# Editing an antibody Fv against the STAS domain of osmosensory protein A

The target is the STAS domain of *Mycobacterium tuberculosis* osmosensory protein A: AQIRAYLHHLATVVTIRGEIDAANVEQISEHVRRFSLGTNPMVLDLSELSHFSGAGISLLCILDEDCRAAGVQWALVASPAVVEQLGGRCDQGEHESMFPMARSVHKALHDL

The starting antibody Fv is: VH: EVTLKESGPALVKPTQTLTLTCTFSGFSLSTPYEGVGWIRQPPGKALEWLANINWNGNKSYNPSLKNRLTISKDTSKNQVVLTMTNMDPVDTATYYCARTLPFSIGVWGQGTMVTVSS VL: DIQMTQSPSSLSASVGDRVTITCLASEDIGLLLAWYQQKPGKAPKLLIYAAFALASGVPSRFSGSGSGTDYTLTISSLQPEDFATYYCQQKRGHIMTFGGGTKVEIK

In silico complex, binder last:
Amino acid sequence: AQIRAYLHHLATVVTIRGEIDAANVEQISEHVRRFSLGTNPMVLDLSELSHFSGAGISLLCILDEDCRAAGVQWALVASPAVVEQLGGRCDQGEHESMFPMARSVHKALHDL
Amino acid sequence: EVTLKESGPALVKPTQTLTLTCTFSGFSLSTPYEGVGWIRQPPGKALEWLANINWNGNKSYNPSLKNRLTISKDTSKNQVVLTMTNMDPVDTATYYCARTLPFSIGVWGQGTMVTVSS
Amino acid sequence: DIQMTQSPSSLSASVGDRVTITCLASEDIGLLLAWYQQKPGKAPKLLIYAAFALASGVPSRFSGSGSGTDYTLTISSLQPEDFATYYCQQKRGHIMTFGGGTKVEIK
Repeated sequence: AQIRAYLHHLATVVTIRGEIDAANVEQISEHVRRFSLGTNPMVLDLSELSHFSGAGISLLCILDEDCRAAGVQWALVASPAVVEQLGGRCDQGEHESMFPMARSVHKALHDL
Repeated sequence: EVTLKESGPALVKPTQTLTLTCTFSGFSLSTPYEGVGWIRQPPGKALEWLANINWNGNKSYNPSLKNRLTISKDTSKNQVVLTMTNMDPVDTATYYCARTLPFSIGVWGQGTMVTVSS
Repeated sequence: DIQMTQSPSSLSASVGDRVTITCLASEDIGLLLAWYQQKPGKAPKLLIYAAFALASGVPSRFSGSGSGTDYTLTISSLQPEDFATYYCQQKRGHIMTFGGGTKVEIK
């Protein structure tokens, strides 16, 4: 997986490309957590993932907890693969009420 | 600092309705993605999840107890209320409220012991 | 509903021992597993969530591992304050279920 981060209007945007699965999610989480040490709002951009297994939901849980503990807002930009995996773990539509989701990075930044 | 505290009767007679109130601080159910749940534990036995309510008013119940449980919230008072009907001695347990996370349970209250007996 | 089978139901160990507790889910839960510690007369405390992530303030001697249906809580060097009952927990849809618990006693 390829992880990149940048600042835009005082929000930290973390973009992940490639694959997230049980074999790599712990390492990816370690990297992403470094960006949650600040006080800036965060956008986790998963829109360009080629693969996301159900194990990848653990990354969402970790970031959610880090942001809650820091009092920091965040948003998830999900690909269809991410939505599908969340749907397999939740009742219909429940995933929209579990994590703060946005349709795009642009919309996430506007709403933060 | 997040805290939660359970209140209600320590003793309930069989067939009566139990009403428990969770009063919490350090977070609000007006904040998106927050939730409060109830869990019980009979003396010397395992934990059993009862119900949850989220900021948006969505409710969920343990399927084996759903006909007996009602959960509600008063966001302005930072309170969540659990009602359990038709109490029986097997319902004797410590009842906990807790701040819930998407797939786990975060901060727990200290618990309140409820005894159901004649 | 997903059933959680926890083993052993109890164990005795000495200070400094490596302790391993297992939790078996009836189907794949995708790392969406939590571990709790409960001392006598106290409320449970979250130790680990997302199978491997330590909750705030939890000592590094605690670790979680596993995938699919099989999960493990490890205490690398048991301390006197680790006497407790440990529970695993999962959530699928809106339903949470707990394992039966593992009581850890010191010799």

Binder residues are marked HC (heavy chain) or LC (light chain), and unmarked residues belong to the target. Numbering is sequential along each chain and follows no antibody scheme. All structures and binding changes here are computed predictions, not observations.

The site is largely helical. HC Phe103 rests against a hydrophobic patch of Ile57, Cys61, Met98 and Phe99, while LC Tyr49 and CDR-L2 surround Ile62. Among the charged target residues, Arg68 pairs with HC Glu34, Glu94 pairs with LC Lys91, and Arg89 lies against CDR-L1 and CDR-L3.

Each mutant is built on and compared with the template, the best design so far.

## 1. HC L101H, HC P102W and LC G93R

In the model, these three edits appear to compromise binding severely. HC His101 adds a hydrogen bond to Glu65, and HC Trp102 bonds to Asp64 and the Met98 backbone. However, LC Arg93 loses the backbone hydrogen bond that glycine makes with Arg89, and HC Phe103 leaves Phe99. The new bonds may come at the expense of the existing fit, though no single edit can be blamed.

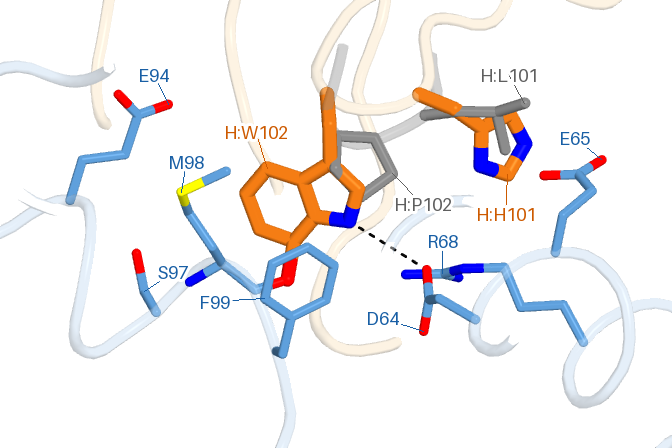
HC P102W and L101H near target Asp64, Glu65, Arg68 and Met98, with old side chains gray, new ones orange and target residues blue. These views use one predicted model apiece and draw its polar contacts as dashes; the discussion ignores those that don't recur across predictions.

## 2. LC G30Y

The LC G30Y change decreases predicted affinity. Glycine only grazes Gly54, Ala55 and Arg89, whereas tyrosine lies against Gly54 and Arg89. LC Leu32 loses its contact with Arg89, and the LC Lys91 salt bridge opens, suggesting that a large ring here disturbs the surrounding fit.

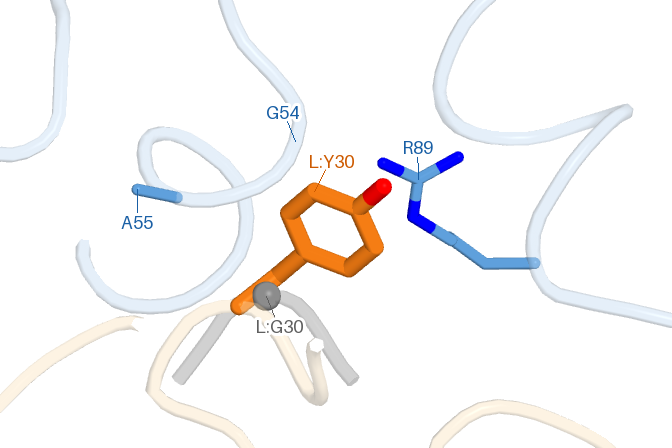
LC G30Y beside target Gly54, Ala55 and Arg89.

## 3. HC Y33W, HC F103W and LC G30W

Once these three tryptophans are introduced, the modelled interaction weakens sharply. The binder cannot be placed reliably, so its new contacts are unknown. In the template, HC Tyr33 and HC Phe103 already cover Met98 and Phe99. Larger rings may not fit there or at LC position 30, but their effects cannot be separated.

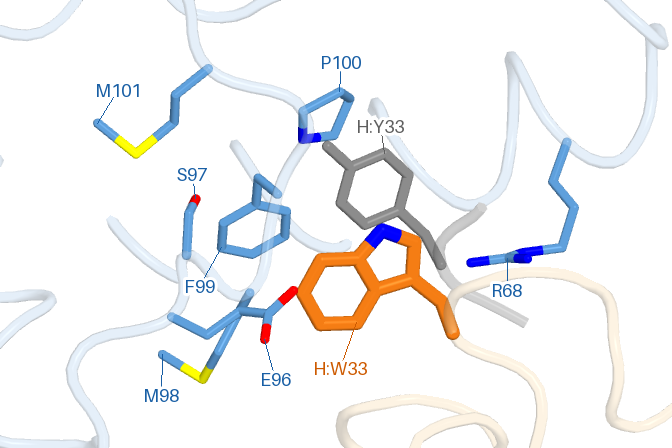
HC Y33W with target Arg68 and the stretch from Glu96 to Met101.

## 4. LC L31Y

The LC L31Y mutant is predicted to fall far short of the template. Leucine sits against Ala55 and Ser58 on a target helix, while tyrosine yields no dependable structure. A close approach to these small residues plausibly leaves too little room for the ring.

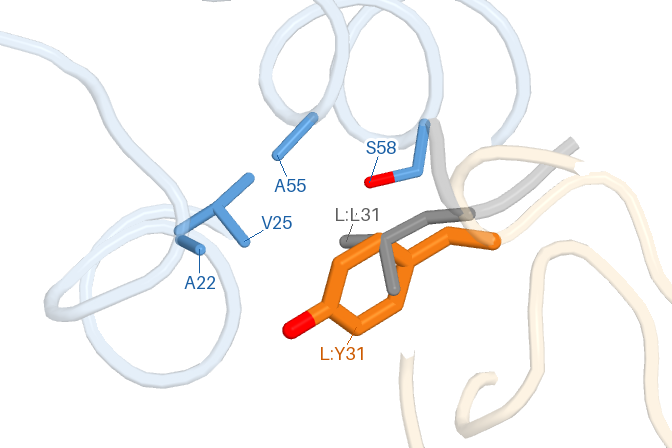
LC L31Y near target Val25, Ala55 and Ser58.

## 5. LC K91R

LC K91R is expected to make the binder much less potent at binding. The original lysine in CDR-L3 forms a salt bridge with Glu94, but with arginine the arrangement of the complex is uncertain. Since the charge is retained, the broader guanidinium group may be the difficulty.

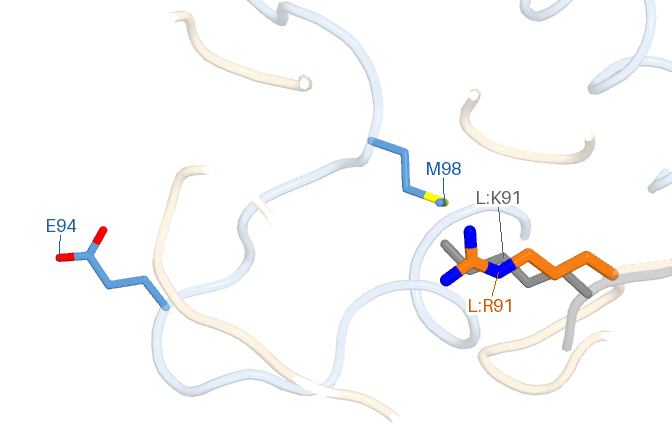
LC K91R with target Glu94 and Met98.

## 6. LC G30D

The computed outcome of LC G30D is essentially no change in binding. Aspartate turns glycine's faint contacts into packing against Gly54 and a salt bridge with Arg89. Meanwhile, the LC Lys91 bridge and the LC Gly93 backbone bond to Arg89 disappear. Gains and losses may cancel, and the edit is not kept.

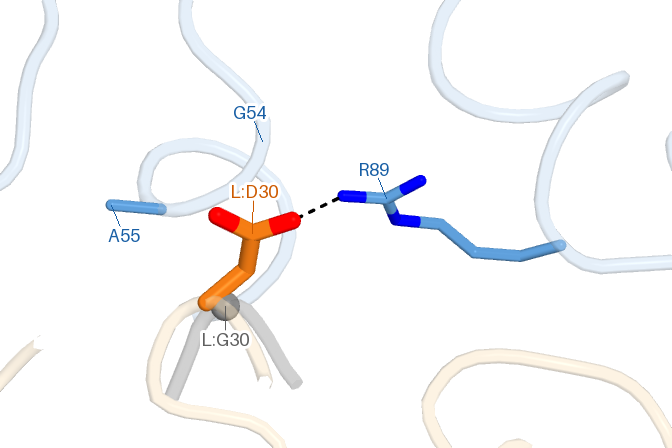
LC G30D beside target Gly54, Ala55 and Arg89.

## 7. HC R99I, LC D28W and LC F52W

By prediction, this trio appears to impair binding greatly. In the template, HC Arg99 lies near the like-charged Arg68, LC Asp28 brushes Arg89, and LC Phe52 fits against Val25, Glu26, Ser29 and Ile62. Added bulk could outweigh any relief of charge repulsion, but without a trustworthy structure the cause remains open.

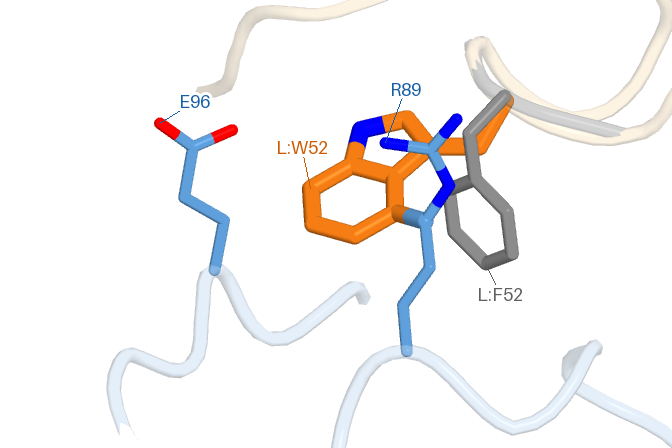
LC F52W with target Arg89 and Glu96, the old binder superimposed on the new pose.

## 8. HC E34M, HC T100I and LC R92K

Together, these edits markedly decrease computed affinity. Methionine cannot reproduce the salt bridge from HC Glu34 to Arg68. HC Thr100 has no stable target contact to lose, and LC Lys92 retains the positive charge that adjoins Arg89 in the template. The missing bridge is a reasonable suspect, though it is not tested alone and the mutant's placement is unresolved.

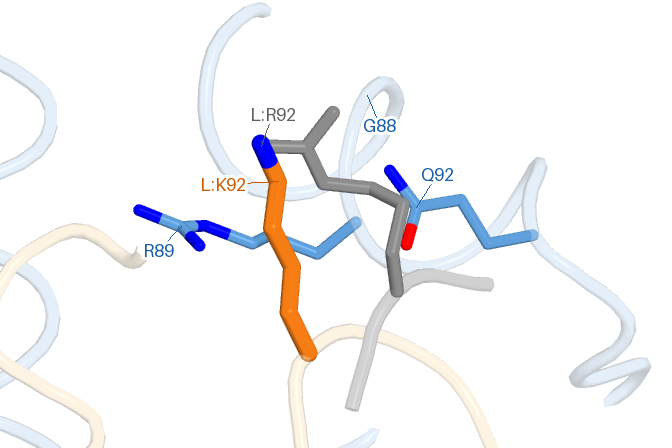
LC R92K near target Gly88, Arg89 and Gln92.

## 9. LC A50T

With LC A50T in place, the predicted interaction persists about unaltered. Alanine contacts Ser58 and Ile62, whereas threonine contacts Ser58 and Cys61. This helix face seems to accept a slightly larger side chain by trading one contact for another. The template keeps alanine.

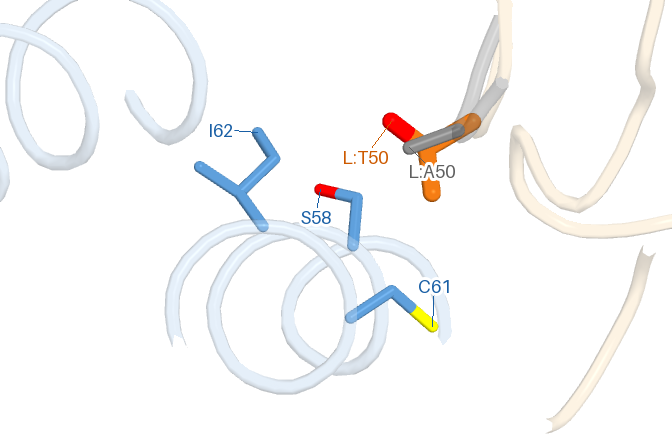
LC A50T with target Ser58, Cys61 and Ile62.

## 10. LC K91M

LC K91M underperforms the template by a wide predicted margin. Methionine resembles lysine in shape but cannot form a salt bridge with Glu94, and no reliable complex emerges. Taken with mutant 5, this suggests that both charge and shape matter. The bridge alone is an incomplete explanation, because mutant 6 loses it at no net cost.

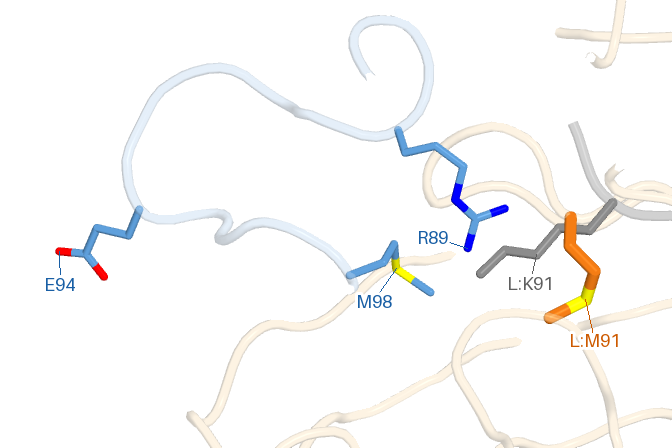
LC K91M near target Arg89, Glu94 and Met98.

## 11. LC G30D, LC A55R and LC R92H

These edits are predicted to render the binder more potent at binding, and the mutant becomes the template. LC Asp30 again forms a salt bridge with Arg89. LC His92 hydrogen-bonds to that same residue, replacing an arginine that put like charges together. LC Arg55 pairs with Glu65, where alanine has no lasting contact.

The LC Lys91 bridge is lost, but better charge matching elsewhere plausibly outweighs it. Because LC G30D alone is neutral, the gain seems to need at least one of its companions.

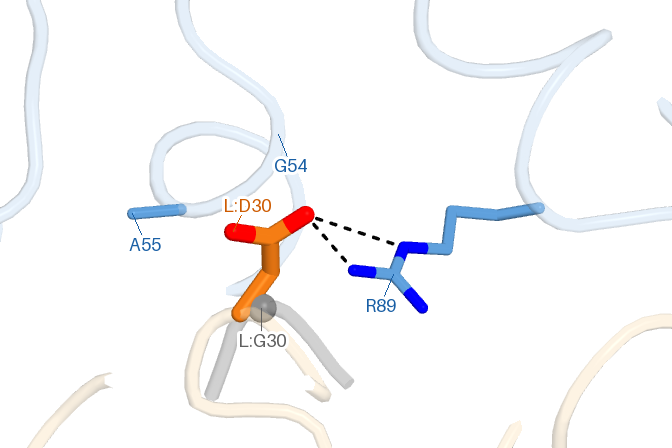
LC G30D with target Gly54, Ala55 and Arg89.

## 12. LC H94G

The modelled outcome of LC H94G is a slight improvement in binding, and the edit is carried forward. Histidine packs against Asp91 and hydrogen-bonds to it, while glycine only skims that loop. In exchange, LC Lys91 regains Glu94 and HC Asn54 bonds to Ser97. Removing the side chain may let neighbouring contacts settle.

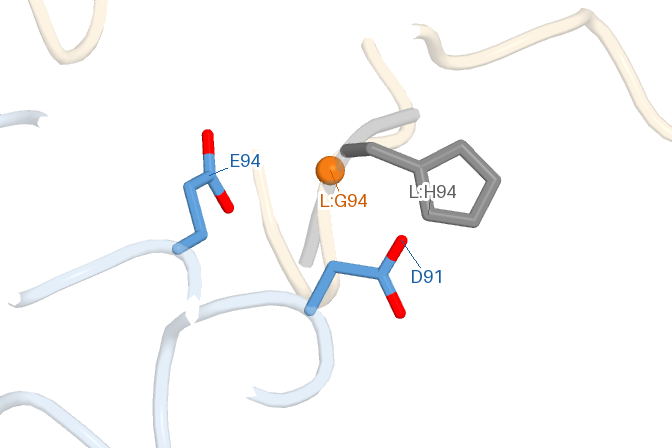
LC H94G beside target Asp91 and Glu94.

## 13. HC Y33Q, LC L32F and LC Y49I

In the calculation, this combination appears to weaken binding drastically. HC Gln33 keeps most of tyrosine's contacts but exchanges packing against Ser97 for a hydrogen bond to its backbone. LC Phe32 meets Ile57 and Arg89 as leucine does, and LC Ile49, in the framework, loses Cys61. Elsewhere, HC Asn54 and HC Trp55 lose their bonds to Ser97. Reduced aromatic packing may contribute, but these shifts do not clearly explain so large a loss.

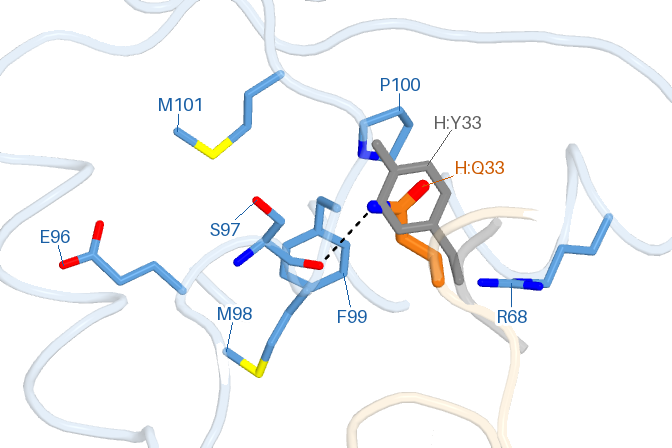
HC Y33Q with target Arg68, Ser97, Met98, Phe99 and Pro100.

## 14. LC G93R

The LC G93R change slightly increases predicted affinity and joins the template. Arginine preserves glycine's backbone hydrogen bond with Arg89 and adds packing against Cys90, a likely source of the gain. In mutant 1, the same edit lacks both contacts, so its fit appears to depend on the residues that accompany it.

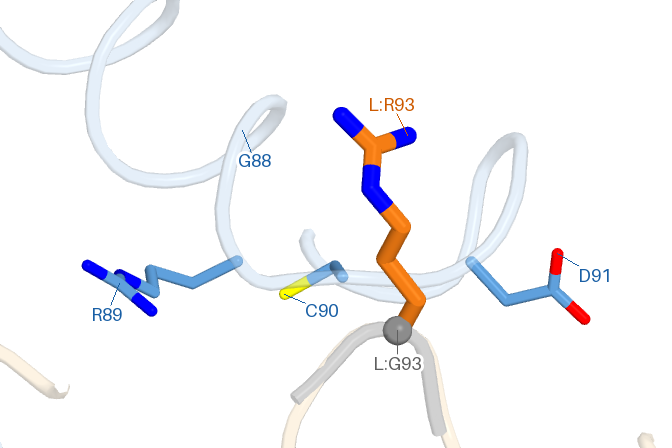
LC G93R alongside target Gly88, Arg89, Cys90 and Asp91.

## 15. LC D30T

After LC D30T is introduced, the computed interaction stays about as strong. Threonine still lies against Gly54 and Arg89, with a hydrogen bond to Arg89 replacing the salt bridge. A small polar group thus seems to serve as well as a negative charge. The template retains aspartate.

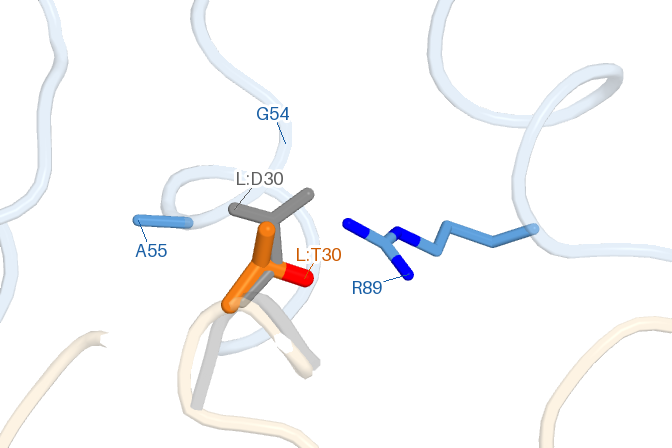
LC D30T near target Gly54, Ala55 and Arg89.

## The resulting design and what the target favors

The best design overall is mutant 14: VH: EVTLKESGPALVKPTQTLTLTCTFSGFSLSTPYEGVGWIRQPPGKALEWLANINWNGNKSYNPSLKNRLTISKDTSKNQVVLTMTNMDPVDTATYYCARTLPFSIGVWGQGTMVTVSS VL: DIQMTQSPSSLSASVGDRVTITCLASEDIDLLLAWYQQKPGKAPKLLIYAAFALRSGVPSRFSGSGSGTDYTLTISSLQPEDFATYYCQQKHRGIMTFGGGTKVEIK

It carries LC G30D, A55R, R92H, G93R and H94G, and is predicted to bind far better than the starting Fv.

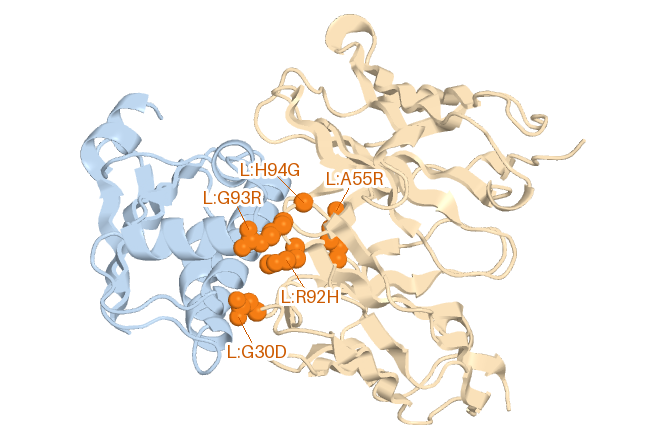
The whole final complex, with the target pale blue, the binder pale orange and side chains that differ from the start as orange spheres.

The predictions favor keeping the hydrophobic contacts: HC Tyr33, Pro102 and Phe103 over the target's Met98 and Phe99, LC Leu31 and Leu32 along the helix bearing Ile57, and LC Tyr49 and Phe52 around the target's Ile62. Of these binder positions, only LC Leu31 is tested alone.

Around them, the predictions favor complementary polar groups. Arg68 pairs with an acid at HC 34, Glu65 with arginine at LC 55, and Glu94 with lysine at LC 91. Arg89 is suited by a small acidic or polar residue at LC 30, a hydrogen-bonding histidine at LC 92 and a backbone bond from LC 93. Arginine at LC 93 and glycine at LC 94 each add a little, while LC 50 accepts alanine or threonine.

The predictions argue against large rings at LC 30 or LC 31, exchanging LC Lys91 even for similar residues, and adding several bulky side chains to the interface at once.